# Side-chain replacements in a minibinder against a MoaD/ThiS family protein

The starting design is an 89-residue helical minibinder, modelled against the strands, loops and a short helical stretch of a MoaD/ThiS family protein from a Chloroflexota bacterium. All structures are predicted, and each outcome comes from comparing computed interfaces, not from measurement.

Target sequence: MAIKIRVPGALRQLTRGAAIVEVDAGDVSAALDALNQKYPGFRERLYDDKGQLRQFINIYRNDEDIRFGSGLKTPLAENDDLSIVPAVAGGRTGTGR

Starting design: DVYYSAEEISEEFLRKLVREEYEKQKDRFLRKVARRWGVPYEIVEEDSEGYLLMFRARIKRLARLLGKKFSKKEWRELVEEVFDDLLNQ

Predicted starting complex, target first:
Amino acid sequence: MAIKIRVPGALRQLTRGAAIVEVDAGDVSAALDALNQKYPGFRERLYDDKGQLRQFINIYRNDEDIRFGSGLKTPLAENDDLSIVPAVAGGRTGTGR
Amino acid sequence: DVYYSAEEISEEFLRKLVREEYEKQKDRFLRKVARRWGVPYEIVEEDSEGYLLMFRARIKRLARLLGKKFSKKEWRELVEEVFDDLLNQ
Repeated sequence: MAIKIRVPGALRQLTRGAAIVEVDAGDVSAALDALNQKYPGFRERLYDDKGQLRQFINIYRNDEDIRFGSGLKTPLAENDDLSIVPAVAGGRTGTGR
Repeated sequence: DVYYSAEEISEEFLRKLVREEYEKQKDRFLRKVARRWGVPYEIVEEDSEGYLLMFRARIKRLARLLGKKFSKKEWRELVEEVFDDLLNQ
């Protein structure tokens, strides 16, 4: 599947300034692996020591946060976009629920 | 009042609400992001459309989790709540 990955400015040094990286991948995990193969250094910025996405990295397939679906196994269709959105922090207090 | 679920709320209306609140909070939010990632503020500011996407997605997710419909005024309150929650961590 031809996928466009939108790279945030905070990570654009890794792509030498490219804001969009095109890869072929069938799911989100494969897309991020292809990104890292093309531009080394992404794995360390996106994944923790256990191989899970860092808490402050948000990834959207088109407009949907992958964490609320199948996560890294989220399937990708032709011409899907992935957006990497590094934020400060997210979450709710347990008392506000 | 008329009430809307996450599937019923106008995308145009929600985008407007989120952009309005984002413009109020942008400086505080982007300074936090810039500090976390060790990059200039101007670099993260270029990513504002990505952050707007993030906020819209979180707001719709919260509305779905609450399992009810909301008036337009209540949608504005949800927007403000999500911004406050994320900025005060």

Binder helix 1 sets K32 and V33 against target V88, R36 against target F56, and W37 among target A10, L11, R45, I57 and P86. In a binder loop, E46 and D47 form salt bridges with target R12. Helix 3 lays Y51, L53, M54 and A57 across target V85 and Y60, with R61 reaching target F68. Each step modifies the current lead, initially this design.

## Step 1: I43V + L65S

Binder I43, in helix 2, rests on target G9, while L65, in helix 3, has no steady partner. Predicted affinity after I43V + L65S stands about level with that of the current lead, which is retained. Valine still reaches target G9 and serine stays off the interface, which probably explains the indifference.

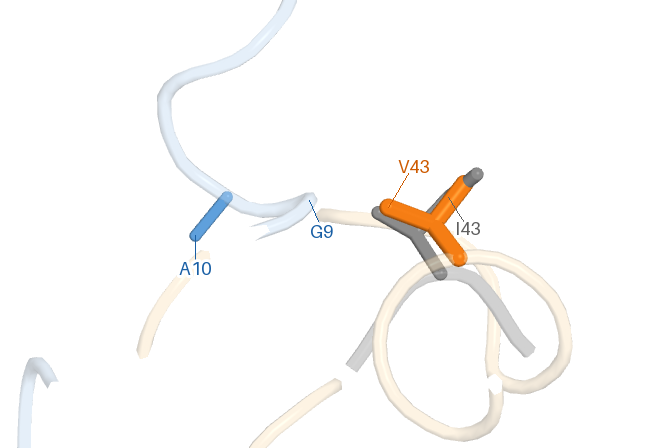
I43V beside target G9 and A10, with the old side chain gray, the new one orange and target residues blue. These views use one predicted model apiece and draw its polar contacts as dashes; the text counts only contacts that most of the models share.

## Step 2: R36M + G50L + L86E

Binder R36, in helix 1, lies on target F56. G50, in helix 3, grazes target V85, and L86, in helix 4, grazes target A89 and G90. For this trio, predicted binding goes up sharply, and it becomes the current lead.

M36 settles on target V88 and A89, L50 covers target R6 and P8, and E86 skims target V88. Binder L53 leaves target D63. Added nonpolar packing, including where glycine offered no side chain, is a plausible cause, though no replacement is isolated.

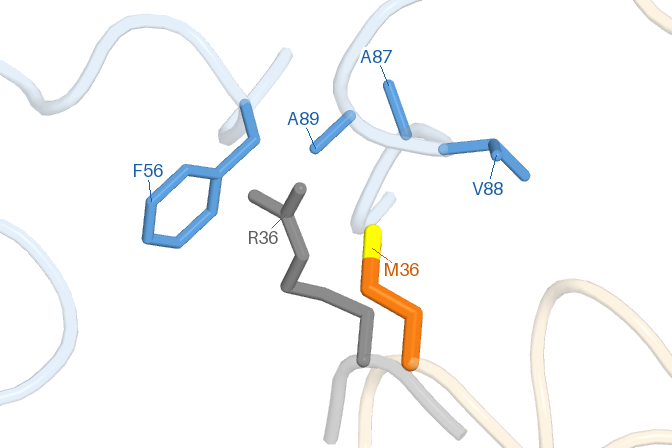
R36M with target F56, A87, V88 and A89.

## Step 3: W37F + A57G + E86V

Binder W37 now contacts target A10, F56, I57 and P86, A57 sits on target Y60, and E86 skims target V88. If tested, the variant is expected to come out behind the current lead.

F37 loses target I57, G57 leaves target Y60, and V86 remains peripheral. Glycine removes a packing methyl group and tends to destabilize helices, which may outweigh gains such as a hydrogen bond from binder R58 to the target V88 backbone.

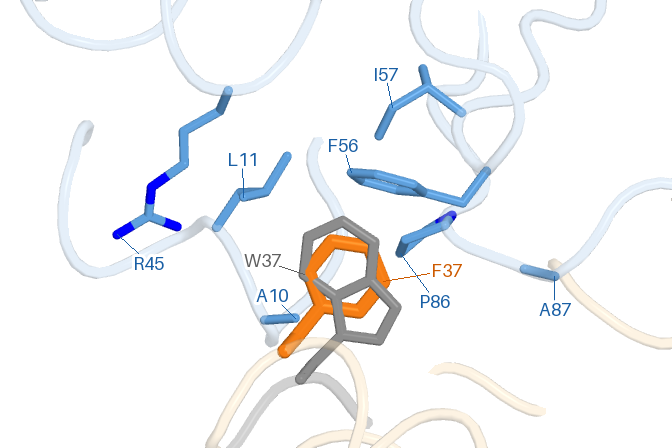
W37F among target A10, F56, I57 and P86.

## Step 4: D47N + R61Y + E86I

Binder D47 lies against target P8, hydrogen-bonds to the target G9 backbone and pairs with target R12. R61 rests on target F68, and E86 skims target V88. Together, these replacements badly hurt predicted binding. The binder can no longer be placed reliably, so new contacts are unknown. Removing the charge facing target R12 is one possible cause.

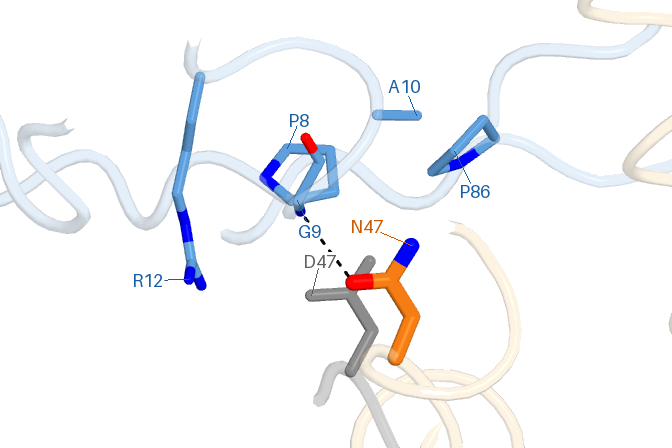
D47N near target P8, G9 and R12.

## Step 5: D47V + E49T + L53Y

Binder D47 engages target P8, G9 and R12. In helix 3, E49 has no lasting contact and L53 leans on target Y60. With these replacements in place, the target is predicted to be engaged far worse than by the current lead. No dependable arrangement emerges. Valine's side chain can supply neither the hydrogen bond nor the salt bridge of aspartate, which may contribute.

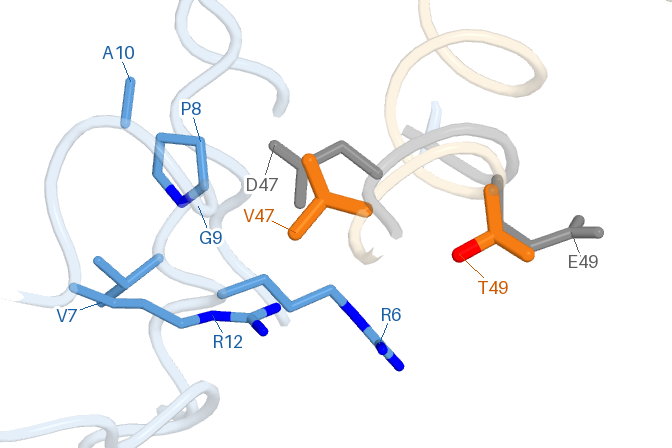
D47V + E49T near target R6, P8, G9 and R12.

## Step 6: L53H + A57H + R61W

Along binder helix 3, L53 and A57 touch target Y60, and R61 touches target F68. Computed affinity after these replacements stands below that of the current lead.

H53 hydrogen-bonds to the target D63 backbone, H57 to target E64 and the D65 backbone, and W61 keeps target F68. However, binder E46 and D47 lose their salt bridges to target R12, and L50 trades target P8 for V85. Bulk here may shift the binder at the expense of its loop contacts.

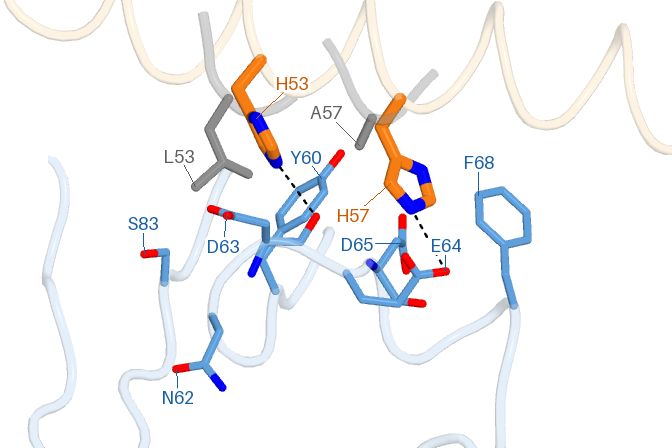
A57H + L53H with target Y60, D63, E64, D65 and F68.

## Step 7: L50D + V82Q

Binder L50 covers target R6 and P8, while V82, in helix 4, brushes target T93. For this pair, predicted binding goes down steeply.

D50 forms a salt bridge with target R6 and touches target V85, Q82 makes no steady contact, and binder L53 moves from target Y60 to D63. The ion pair probably cannot repay the cost of stripping water from a carboxylate and losing leucine's packing.

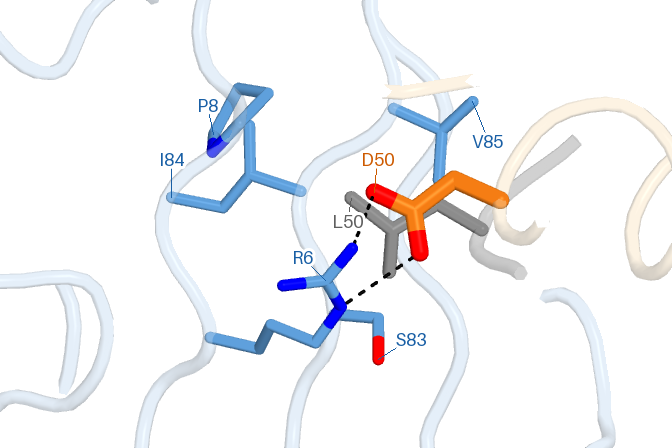
L50D with target R6, P8 and V85.

## Step 8: F29L + D47N + L53R

Binder F29, in helix 1, contacts target V88, D47 holds target P8, G9 and R12, and L53 meets target Y60. In a test, this variant is expected to fall far behind the current lead. Its placement is too uncertain to read contacts. D47N recurs from step 4 with different companions and the same result, adding suspicion without proof.

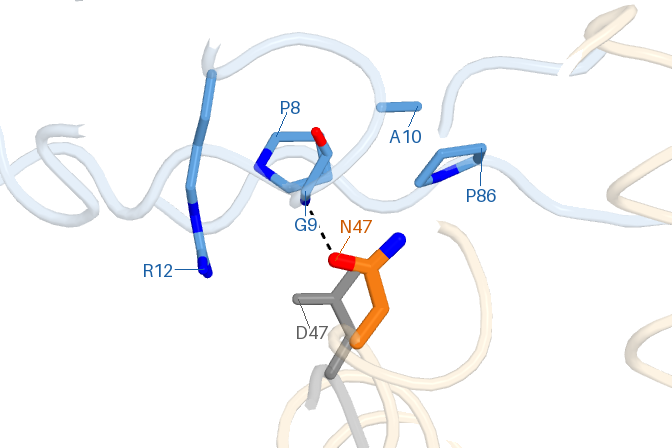
D47N beside target P8, G9, A10 and R12.

## Step 9: K32L + W37Q

In binder helix 1, K32 lies on target V88 and W37 spans target A10, F56, I57 and P86. This pair leaves predicted binding essentially unchanged, and the current lead stays.

L32 keeps target V88, while Q37 retains only target P86. Binder L50 gains target V85, and D85 gains target R92. The broad tryptophan contact seems dispensable, unless the other changes offset its loss.

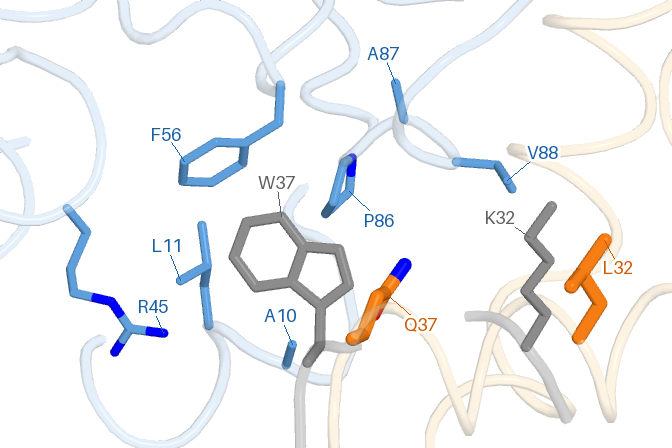
W37Q + K32L with target A10, F56, P86 and V88.

## Step 10: E46Q + Y51W + A57I

Binder E46 pairs with target R12, and A57 sits on target Y60. Y51, in helix 3, lies over target V85 and P86 and hydrogen-bonds to the latter's backbone. With the replacements in place, modelled engagement is worse than for the current lead.

Q46 hydrogen-bonds to target R12, I57 touches target Y60 and D63, and W51 keeps only target V85. Losing tyrosine's backbone bond is a plausible cost, as is crowding at binder position 57.

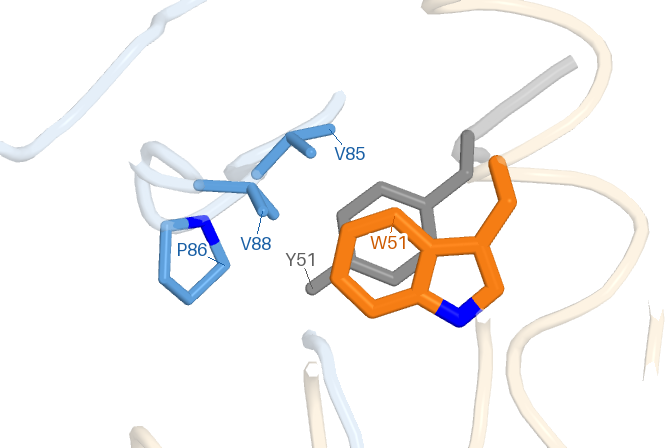
Y51W with target V85, P86 and V88.

## Step 11: D47S + E49D + L50Q

Binder D47 engages target P8, G9 and R12, E49 lacks a stable partner, and L50 covers target R6 and P8. Predicted affinity afterward stands below that of the current lead.

S47 preserves the contact with target P8 and the bond to target G9, but not the salt bridge. Q50 hydrogen-bonds to the target backbone at R6 and I84, and D49 stays unengaged. These polar bonds apparently do not compensate for the lost charge pairing and nonpolar packing.

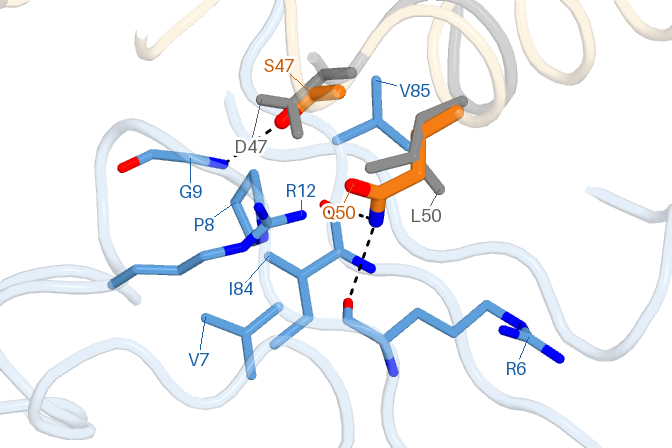
L50Q + D47S with target R6, P8, G9, R12 and I84.

## Step 12: R58L + E86D

Binder R58, in helix 3, only brushes target N58, A87 and T93, and E86 skims target V88. Here predicted binding goes down heavily, leaving no trustworthy model of the complex. Such light contacts do not explain so large a loss.

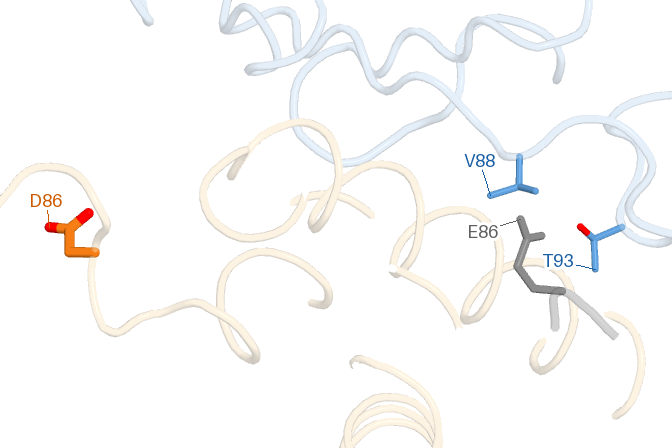
E86D laid onto the earlier design's pose, near target V88 and T93.

## Step 13: F29V + R61N

Binder F29 rests on target V88, and R61 on target F68. If tested, this pair is predicted to trail the current lead.

V29 scarcely reaches target V88, whereas N61 keeps target F68. Thinner packing at binder position 29 or asparagine's low helix propensity could be responsible, despite a new salt bridge between binder R15 and target D63.

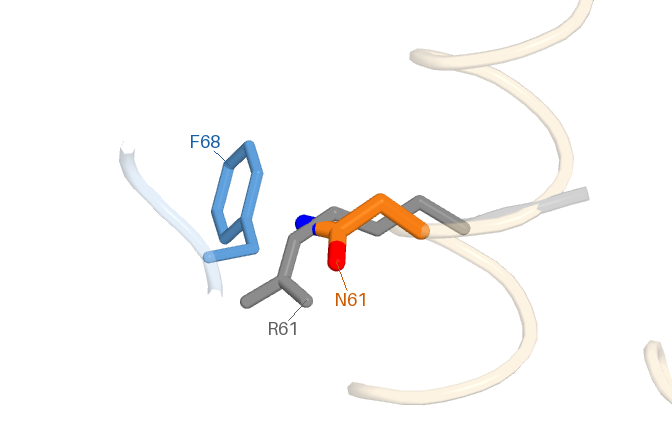
R61N beside target F68.

## Step 14: L53F + D85F

Binder L53 leans on target Y60, and D85, in helix 4, grazes target R92 and T93. With both phenylalanines in place, the target is predicted to be engaged less well than by the current lead.

F53 touches target Y60 and D63, and F85 touches target T93 and G94. Elsewhere, binder W37 loses target A10 and E46 loses its salt bridge, suggesting that the rings are accommodated by shifting the binder.

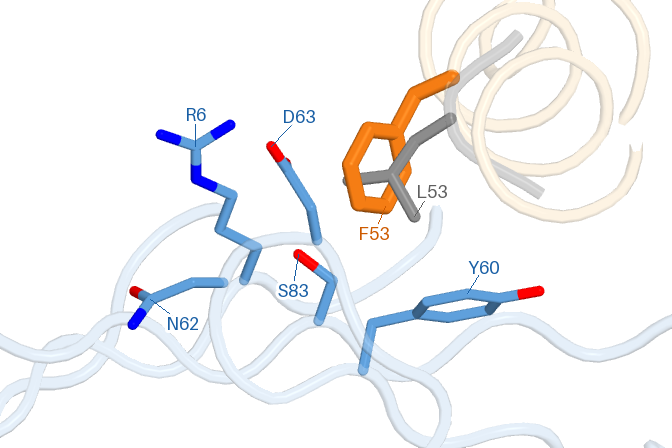
L53F with target Y60, N62 and D63.

## Step 15: M36N + D47Y + R58H

Binder M36 lies on target V88 and A89, D47 holds target P8, G9 and R12, and R58 brushes target N58, A87 and T93. With these replacements, computed engagement is far worse than for the current lead, and no reliable binding geometry is found. Binder positions 47 and 58 each figure in earlier large losses, and N36 removes a nonpolar side chain, so the cause cannot be assigned.

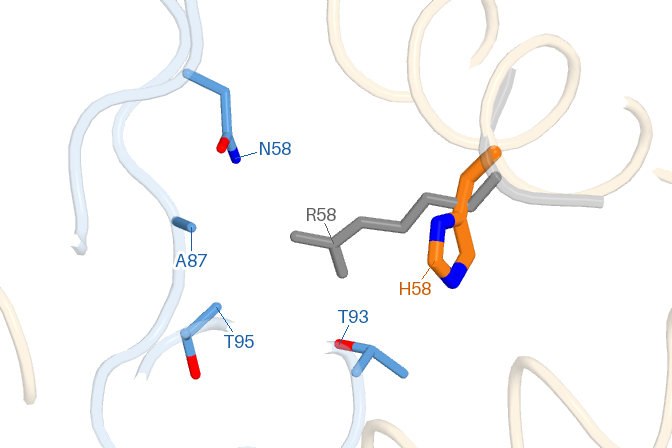
R58H laid onto the earlier design's pose, near target N58, A87 and T93.

## Step 16: W37F + L62R

Binder W37 spans target A10, F56, I57 and P86, while L62, in helix 3, has no steady contact. Predicted affinity after W37F + L62R stands above that of the current lead, and both replacements are carried forward.

F37 fits against target F56, P86 and A87, and R62 just reaches target R92. Binder R58 gains a hydrogen bond to the target V88 backbone, while K32 leaves that residue. The smaller ring may let the binder settle differently. W37F also appears in step 3, so its companions evidently matter and it cannot take sole credit.

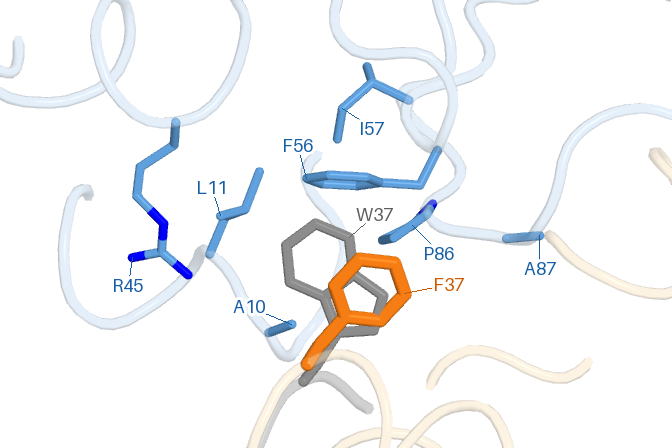
W37F among target F56, I57, P86 and A87.

## Step 17: L50K + A57V + Q89Y

Binder L50 covers target R6 and P8, A57 sits on target Y60, and the terminal Q89 grazes target V88. For this set, predicted binding drops far below that of the current lead.

V57 touches target Y60 and F68, and Y89 lies on target V88 and A89. K50 contacts target V85 but brings its positive charge near target R12, and binder R58 loses its backbone bond. Repulsion and lost leucine packing are likely contributors.

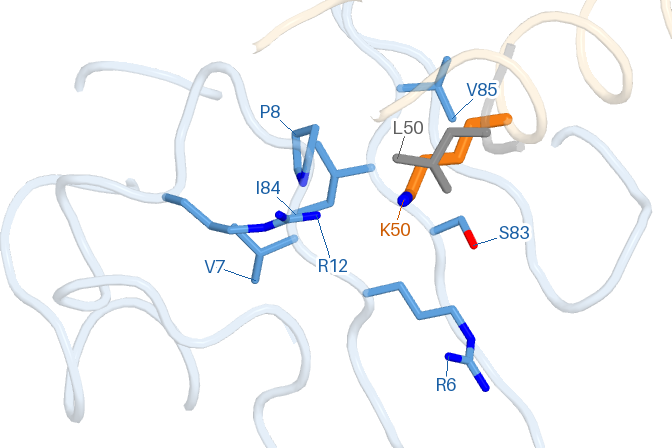
L50K with target R6, P8, R12 and V85.

## Step 18: V39W + E46D + R61V

In the binder's loops, V39 touches target A10 and E46 pairs with target R12, while R61 of helix 3 rests on target F68. If tested, the variant is expected to come out ahead of the current lead, which it replaces.

W39 spans target A10 and P86, V61 keeps target F68, and D46 hardly reaches target R12. Binder I43 moves from target G9 to A10, and target D63 gains packing from binder L53 and a salt bridge from R56. The larger aromatic surface and new ion pair may outweigh the lost salt bridge, though their contributions are not separated.

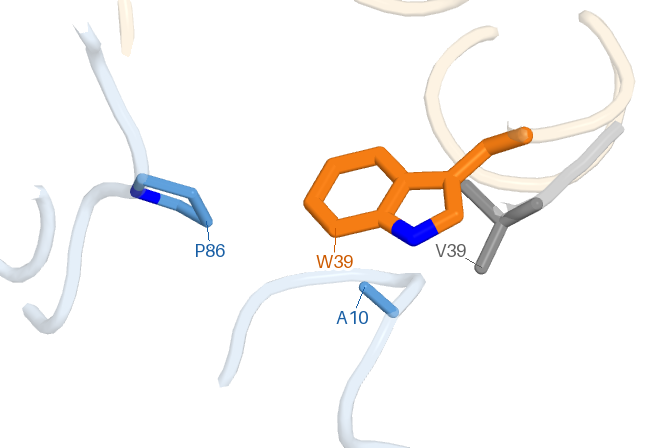
V39W with target A10 and P86.

## Step 19: W39Y + D46Y + R58I

Binder W39 spans target A10 and P86, D46 hardly reaches target R12, and R58 now lies against target G91. This combination severely hurts predicted binding and is not kept. The complex is too uncertain to assign contacts. As in steps 12 and 15, binder R58 is replaced, hinting at a role its modest contacts do not reveal.

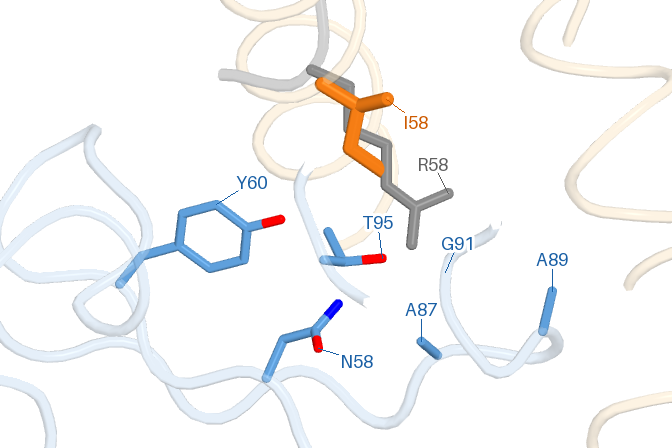
R58I near target N58, A87, A89 and G91.

## The final design and what the target favors

The best design comes from step 18 and is predicted to bind far better than the start. It carries R36M + G50L + L86E, W37F + L62R, and V39W + E46D + R61V.

Final sequence: DVYYSAEEISEEFLRKLVREEYEKQKDRFLRKVARMFGWPYEIVEDDSELYLLMFRARIKVRARLLGKKFSKKEWRELVEEVFDDELNQ

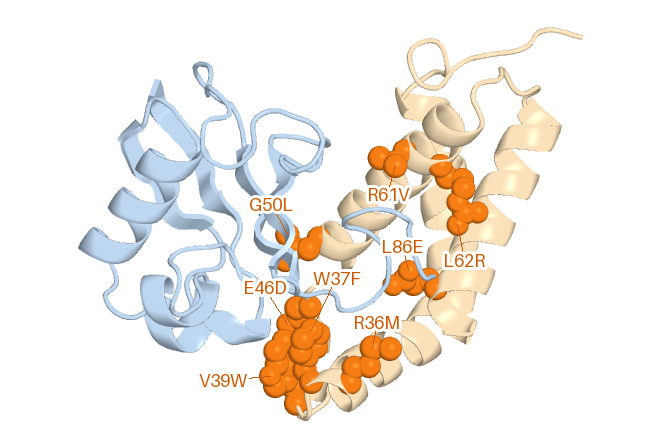
The whole final complex, with the target pale blue, the binder pale orange and side chains that differ from the start as orange spheres.

Because replacements always come in groups, preferences at single positions are inferences. The predictions favor aspartate at binder position 47, where it meets target P8, the G9 backbone and R12, whereas the salt bridge from position 46 appears expendable. They also favor keeping binder R58, for reasons the contacts leave unclear.

On the target's strands, the predictions favor leucine at binder position 50 against target R6, P8 and V85, and tyrosine at 51 for its bond to the target P86 backbone. Binder L53, M54 and a small alanine at 57 cover target Y60. Nonpolar side chains suit the neighboring surface, with binder M36 on target V88, F37 on target F56, P86 and A87, and W39 across target A10 and P86. Valine suffices at binder position 61 against target F68. At the acidic edge, binder R15 and R56 pair with target D63, and binder R64 with target E64.

The predictions disfavor replacing binder D47 or R58, putting a charged or polar side chain at 50, enlarging 53, or exchanging alanine at 57 for glycine or something bulkier. New hydrogen bonds and salt bridges seem a poor trade when they displace the contacts of binder D47 and L50.